# A helical minibinder against a DUF1330 protein

The starting design is an 84-residue minibinder that lays two helices and an N-terminal loop against its target, a DUF1330 domain-containing protein from a Gammaproteobacteria bacterium.

Target: MSAYLIMDITAHDQERYKLGNHLDVVPAIAARYRGRFRVRGGNMEVLEGSWRPQRLVMIEFPGMKDLLAFYHSEEYRPFRDIRQRSAESRILAVESLADS

Starting binder: NNEEEEIKELSEKQKRKFIRAYFEVLKDIVEYFKRKIKKGEDAGDVKKDVEDFMKMYRKLMKRNGVEDSKEFEEVLEKFRKALQ

Folding the sequences together gives this model.
């Protein structure tokens, strides 16, 4: 079963957030844990409800263990911390259906 | 694939690229910190960003047998001066 890290991000310090959302380094860290970006700030259409995210990120991992190892890794920690200081984030991890 | 491998290992070339890119992030954060100080803005938690990246960069250098560079010492000095 794959696992998806889903991140709803609203940056309040765009310059600082950009430093922590490094285009090459963060994907390189994720790849060490077999993570693959599937959505990275792509265009969105709100179809129902009041949820209006400014930025969505979705990273696919082969399993929940891989996802949690990435999220808690020491290599990622400085990027995680700078994001938390520069943005409001709502983040969860969810398992896919077994056929995904 | 069938078995999970240790995903922390990188080829030697990829390791050097990663370490260099990490250092470039540190440099950019130090420059951001300096700009905040120069503008008279509160930079307290940006200091924590610098310290976190510095600590991790030193770990990466040590693990990969990379000596401290002149360039890294210059970045440290810039950070120390900005703290005055």

Helix 1 lies along target L19, H22, V25, A28 and I29. Helix 2 crosses target P78, F79 and I82, flanked by charged residues, and the loop reaches target R32 and R34. All structures and changes in binding described here are computed, with no measurement to confirm them. Each variant is compared with the baseline, the best design so far.

## The faces of the two helices

We begin with binder F18→W/I29→F. F18 rests on target A28 and I29, while the binder's own I29 meets target L19 and I82. The pair is predicted to be strongly deleterious. Both new rings reach further, W18 to target R32 and E75, F29 to target R16 and G20, so the contacts do not explain the loss. The extra bulk may fit poorly.

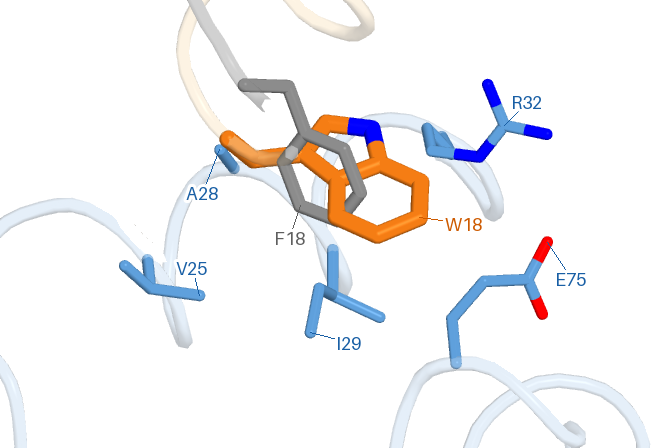
F18→W near target A28, I29, R32 and E75, with the old side chain gray, the new one orange and target residues blue. The close-ups each come from a single predicted structure, whose polar contacts are dashed; a bond that most other predictions lack is treated as absent in the text.

Next comes I7→A/V46→A/D49→E/D52→S. Binder I7 touches target R32 and R34, and V46 touches target R16. D49 forms salt bridges with target R16 and R85, and D52 pairs with R85 while sitting near the like-charged target D81. The set is predicted to be neutral. Both alanines lose contact and both bridges to R85 disappear, a cost perhaps offset by relieving the repulsion with D81.

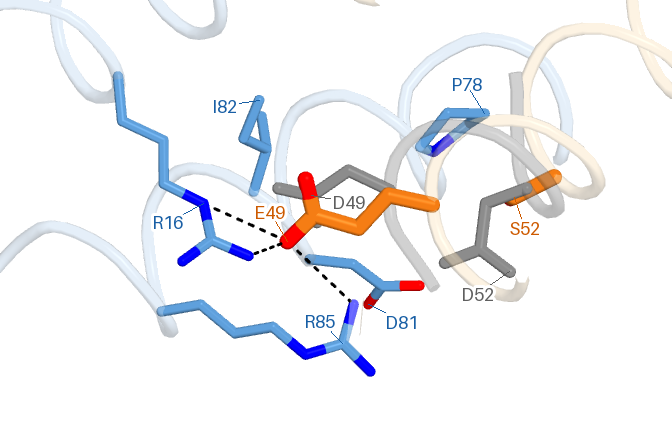
D49→E and D52→S with target R16, D81, I82 and R85.

In E4→L/F18→G/K48→R/D49→E, binder E4 has no steady partner, F18 covers target A28 and I29, K48 leans on target R85, and D49 bridges the arginines. The modelled interaction gets much weaker, and the binder has no reliable placement. Glycine at 18 is a plausible cause, since it removes a hydrophobic ring and tends to destabilize helices.

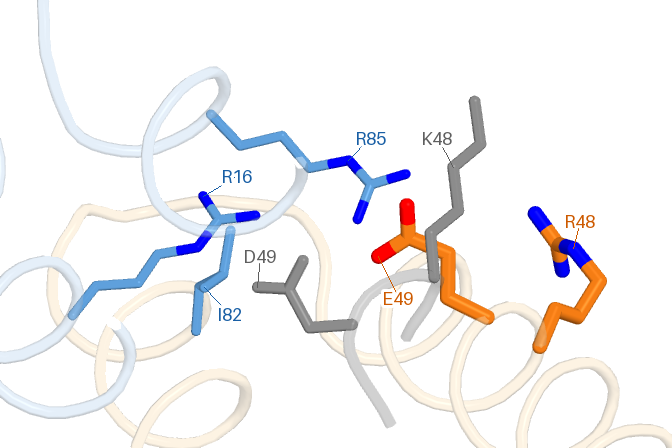
D49→E and K48→R near target R16, I82 and R85, with the variant laid onto the earlier pose.

## The N-terminal loop

I7→A/K8→I alters binder I7, which lies against target R32 and R34, and K8, which has no lasting contact. This is computed to be favorable, and the variant becomes the baseline. A7 now touches target R32 and Y33. I8 packs against R32 and R34 and hydrogen bonds to R32, including backbone to backbone. Replacing a positive charge with a branched hydrophobe probably lets the loop settle along the arginines' aliphatic stems.

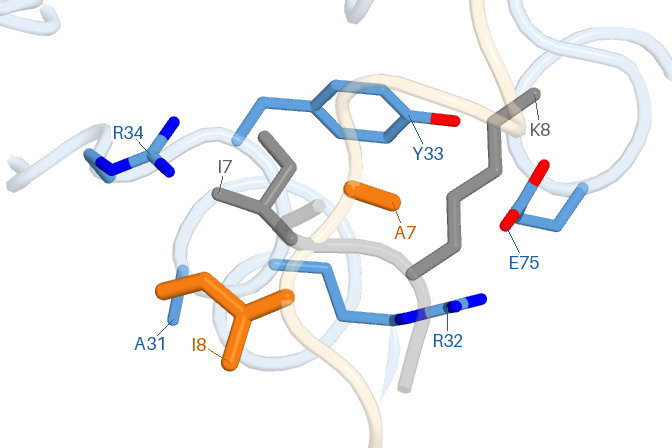
I7→A and K8→I beside target R32, Y33 and R34.

E3→L/E4→A/I8→R/F18→Y changes the loosely engaged binder E3 and E4, the new I8 contact, and F18, here resting on target V25 and I29. The prediction is deleterious. R8 keeps the backbone-to-backbone bond but loses target R34, and Y18 retains only target I29. Returning a positive charge to this arginine-rich patch may contribute.

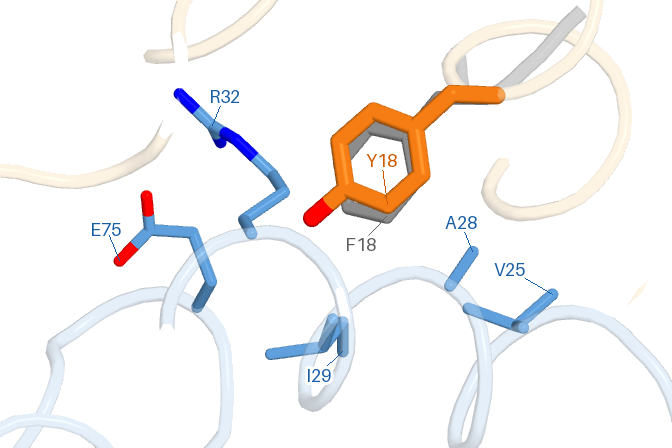
F18→Y near target V25, A28 and I29.

## The central packing and its edges

Y32→L/F53→Y changes two binder aromatics. Y32 hydrogen bonds to target D13 and lies across E15, R16 and L19; F53 covers target P78, F79 and I82. The result is computed to be highly unfavorable. L32 keeps only R16, lacking both the reach and the hydroxyl of tyrosine. Y53 keeps its neighbors, but may bury a polar group among them.

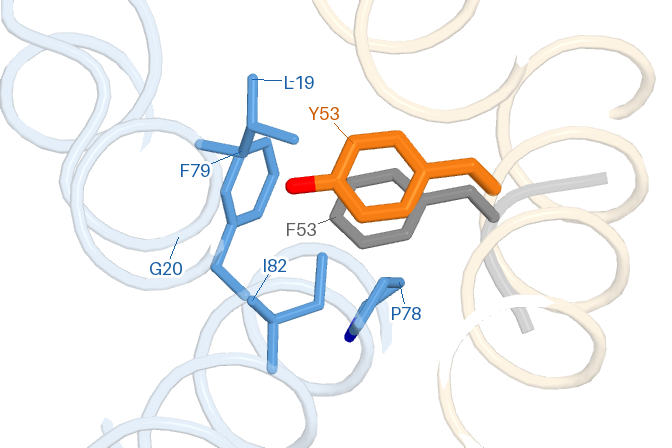
F53→Y against target P78, F79 and I82.

I8→L/F18→M/A21→M/V25→L keeps every position nonpolar. Binder I8 holds target R32 and R34, F18 meets target V25 and I29, A21 grazes target V25, and binder V25 touches target H22 and F79. The modelled interaction gets weaker. L8 preserves its contacts, M21 reaches target D24 and L25 adds target L19, but binder I29 loses target I82. Larger side chains at 21 and 25 may displace the helix.

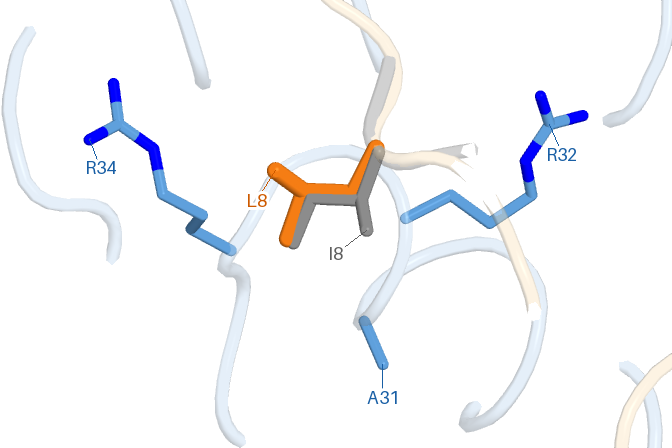
I8→L beside target A31, R32 and R34.

Now consider E3→S/A21→G/A43→V/D52→G. Binder E3 and A21 make only glancing contacts, A43 has no steady one, and D52 sits between attraction to target R85 and repulsion from target D81. The combination is predicted to be beneficial and is carried forward as the baseline. Binder Y22 gains target V25, and binder D45 forms salt bridges with target R16 and R85. The new residues themselves contribute little contact. Removing the acid near D81 and making room at 21 may improve the seating, though no mutation is isolated.

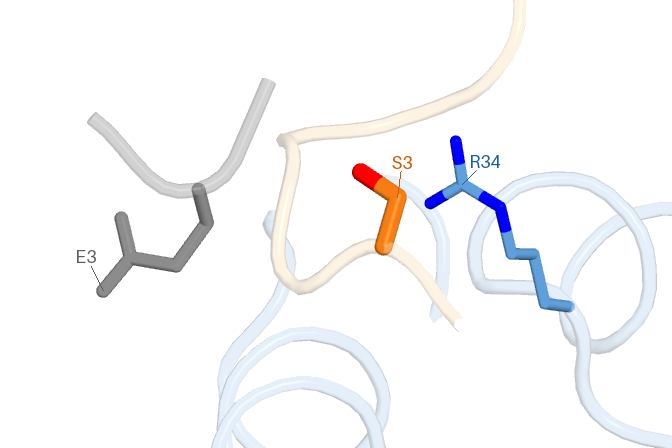
E3→S near target R34, with the old binder laid onto the new pose.

## The N-terminus and the charged patches

S3→H/E4→M changes binder residues that merely brush target R34 and D66, respectively. The predicted effect is neutral. H3 finds no steady partner and M4 stays marginal, suggesting that these positions matter little.

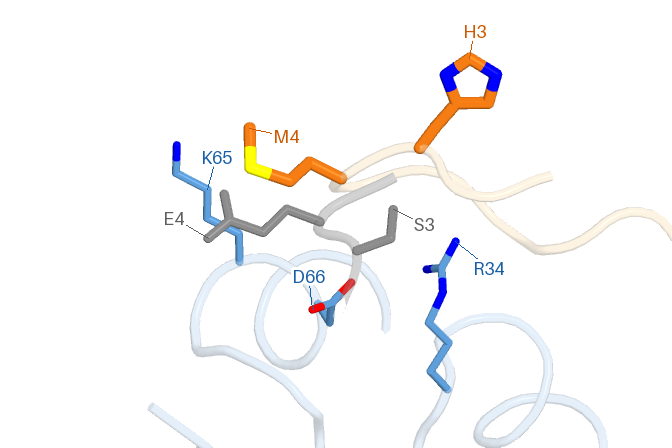
E4→M and S3→H near target R34, K65 and D66.

In D49→E/K59→L, binder D49 bridges target R16 and R85, and K59 pairs with target E74. The change is computed to be unfavorable. E49 keeps the R16 bridge but only packs against R85, while L59 cannot pair with an acid. Losing these salt bridges is a likely reason. D49→E appeared earlier in a neutral set, so it cannot take the blame with certainty.

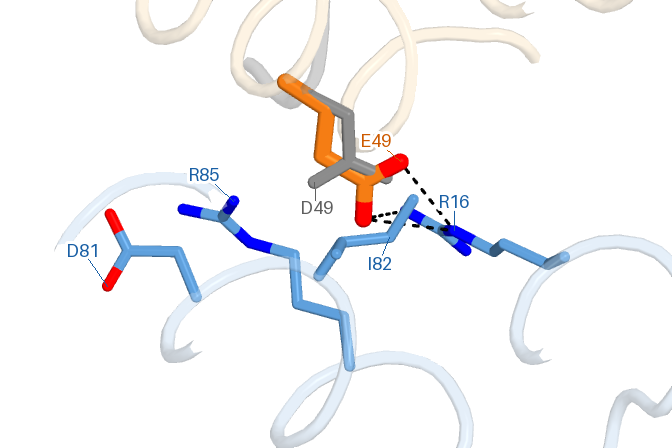
D49→E with target R16, I82 and R85.

I8→Y/G21→V/Y32→N/V46→W spans the interface. Binder I8 lies on target R32 and R34, G21 skims target H22 and V25, Y32 binds target D13 and covers E15, R16 and L19, and V46 touches R16. Here the modelled interaction gets far weaker. Y8 adds a hydrogen bond to R34, V21 packs against target V25 and W46 reaches L19, but N32 hardly engages anything. As with leucine there, losing the tyrosine probably outweighs any gains.

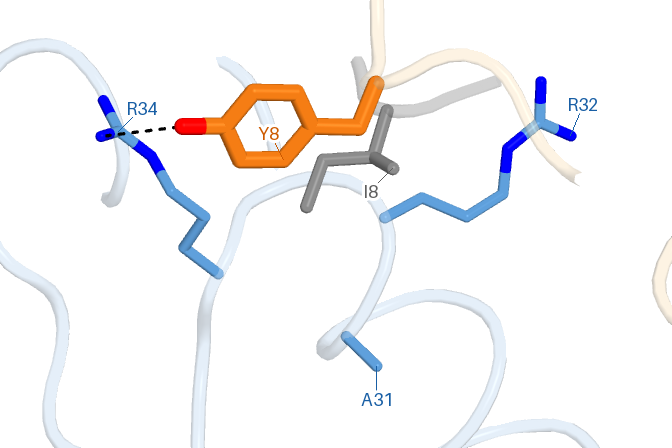
I8→Y beside target A31, R32 and R34.

I8→Q/D49→Y replaces the binder's contact with target R32 and R34 and its bridge between target R16 and R85. This is predicted to be severely deleterious. Q8 loses the hydrogen bonds to R32. Y49 lies against R16, I82 and R85 without a compensating charge, and binder Y32 loses its bond to target D13. Packing seems a poor substitute for charge pairing here.

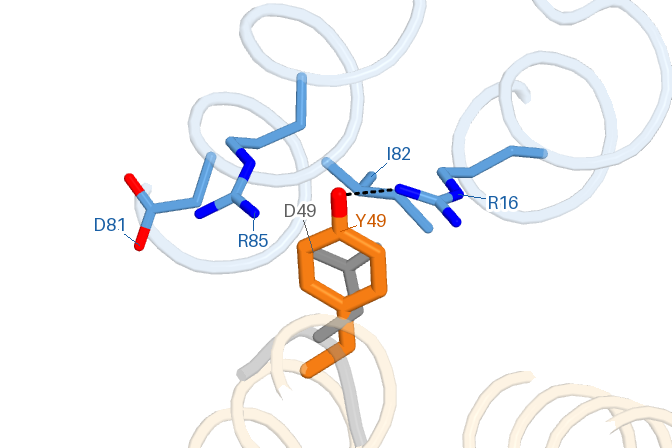
D49→Y among target R16, D81, I82 and R85.

## The loop and helix 2

With S3→A/E4→L, the binder residues concerned are those just brushing target R34 and D66. Predicted binding is essentially unchanged. Neither replacement makes steady contact, consistent with an exposed, tolerant tip.

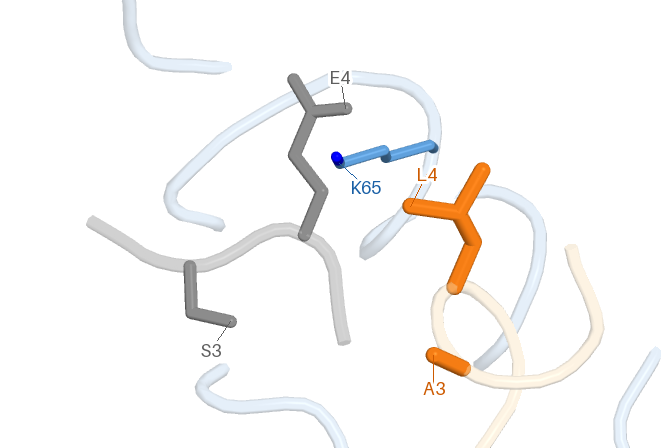
E4→L and S3→A near target K65, with the old binder laid onto the new pose.

Next is A7→Q/E24→Q/D49→N/F53→Y. Binder A7 touches target R32 and Y33, E24 grazes target H22, D49 pairs with the arginines, and F53 covers target P78, F79 and I82. The set is computed to be very unfavorable, leaving no dependable pose. Neutralizing position 49 while adding a hydroxyl at 53 may undermine both the charge pairing and the packing of helix 2.

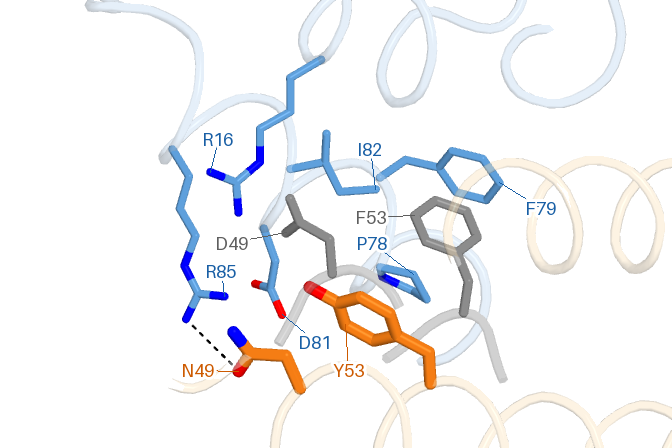
F53→Y and D49→N near target R16, F79, I82 and R85.

In S3→N/V46→A/M56→V/V75→A, binder S3 is marginal, V46 touches target R16, M56 spans target E74, E75 and P78, and V75 has no steady target contact. The modelled interaction gets weaker. N3 gains a hydrogen bond to the backbone of target H72, but A46 draws back from R16 and V56 loses E75. Binder Y22 also loses its bond to the E75 backbone. Methionine's reach may help seat this edge.

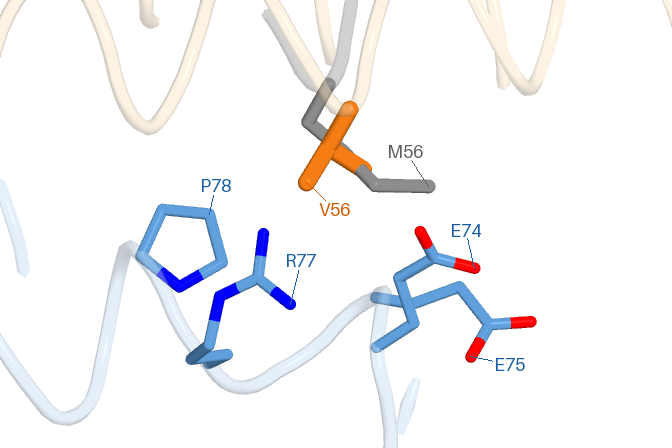
M56→V beside target E74, E75 and P78.

E4→K/L10→V changes binder E4, barely in reach of target D66, and L10, which rests on target R32. The mutations are predicted to be neutral. Neither new residue holds a contact, binder A7 disengages, and I8 loses its backbone-to-backbone bond. The contacts do not explain this tolerance, which cautions against treating every loop interaction as essential.

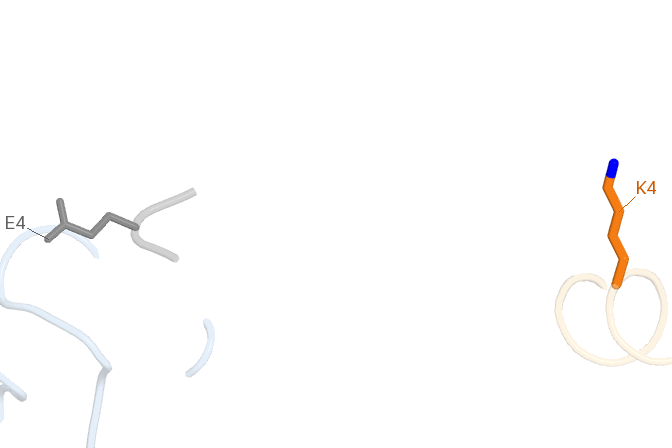
E4→K, with the old binder laid onto the new pose and no target residue close enough to draw.

## The interface as a whole

The best design carries E3→S/I7→A/K8→I/A21→G/A43→V/D52→G. Its modelled interaction is much stronger than that of the start, and its pose is predicted with confidence.

Final binder: NNSEEEAIELSEKQKRKFIRGYFEVLKDIVEYFKRKIKKGEDVGDVKKDVEGFMKMYRKLMKRNGVEDSKEFEEVLEKFRKALQ

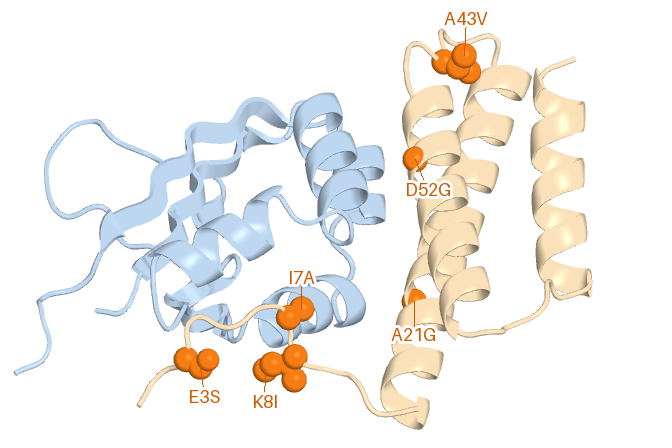
The final complex, with the target pale blue, the binder pale orange and side chains that differ from the start as orange spheres.

The predictions favor a closely fitted hydrophobic center: binder F18 on target A28 and I29, binder Y22, V25 and I29 along helix 1, and F53 and M56 over target P78. Binder Y32 supplies a ring across target R16 and L19 and a hydroxyl for D13. In the loop, they favor a small residue at binder position 7 and isoleucine at 8, against target R32 and R34.

Around this center, they favor complementary charges: binder D45 and D49 for target R16 and R85, binder R35 for target E15, and binder K59 and R63 for target E74. Binder positions 3 and 4 appear tolerant. Since most mutations came in groups, the cautions are inferences: avoid extra bulk at binder 18, 21, 25 and 29, glycine at 18, a hydroxyl at 53, an acid at 52 beside target D81, and losing the tyrosine at 32 or the charge at 49.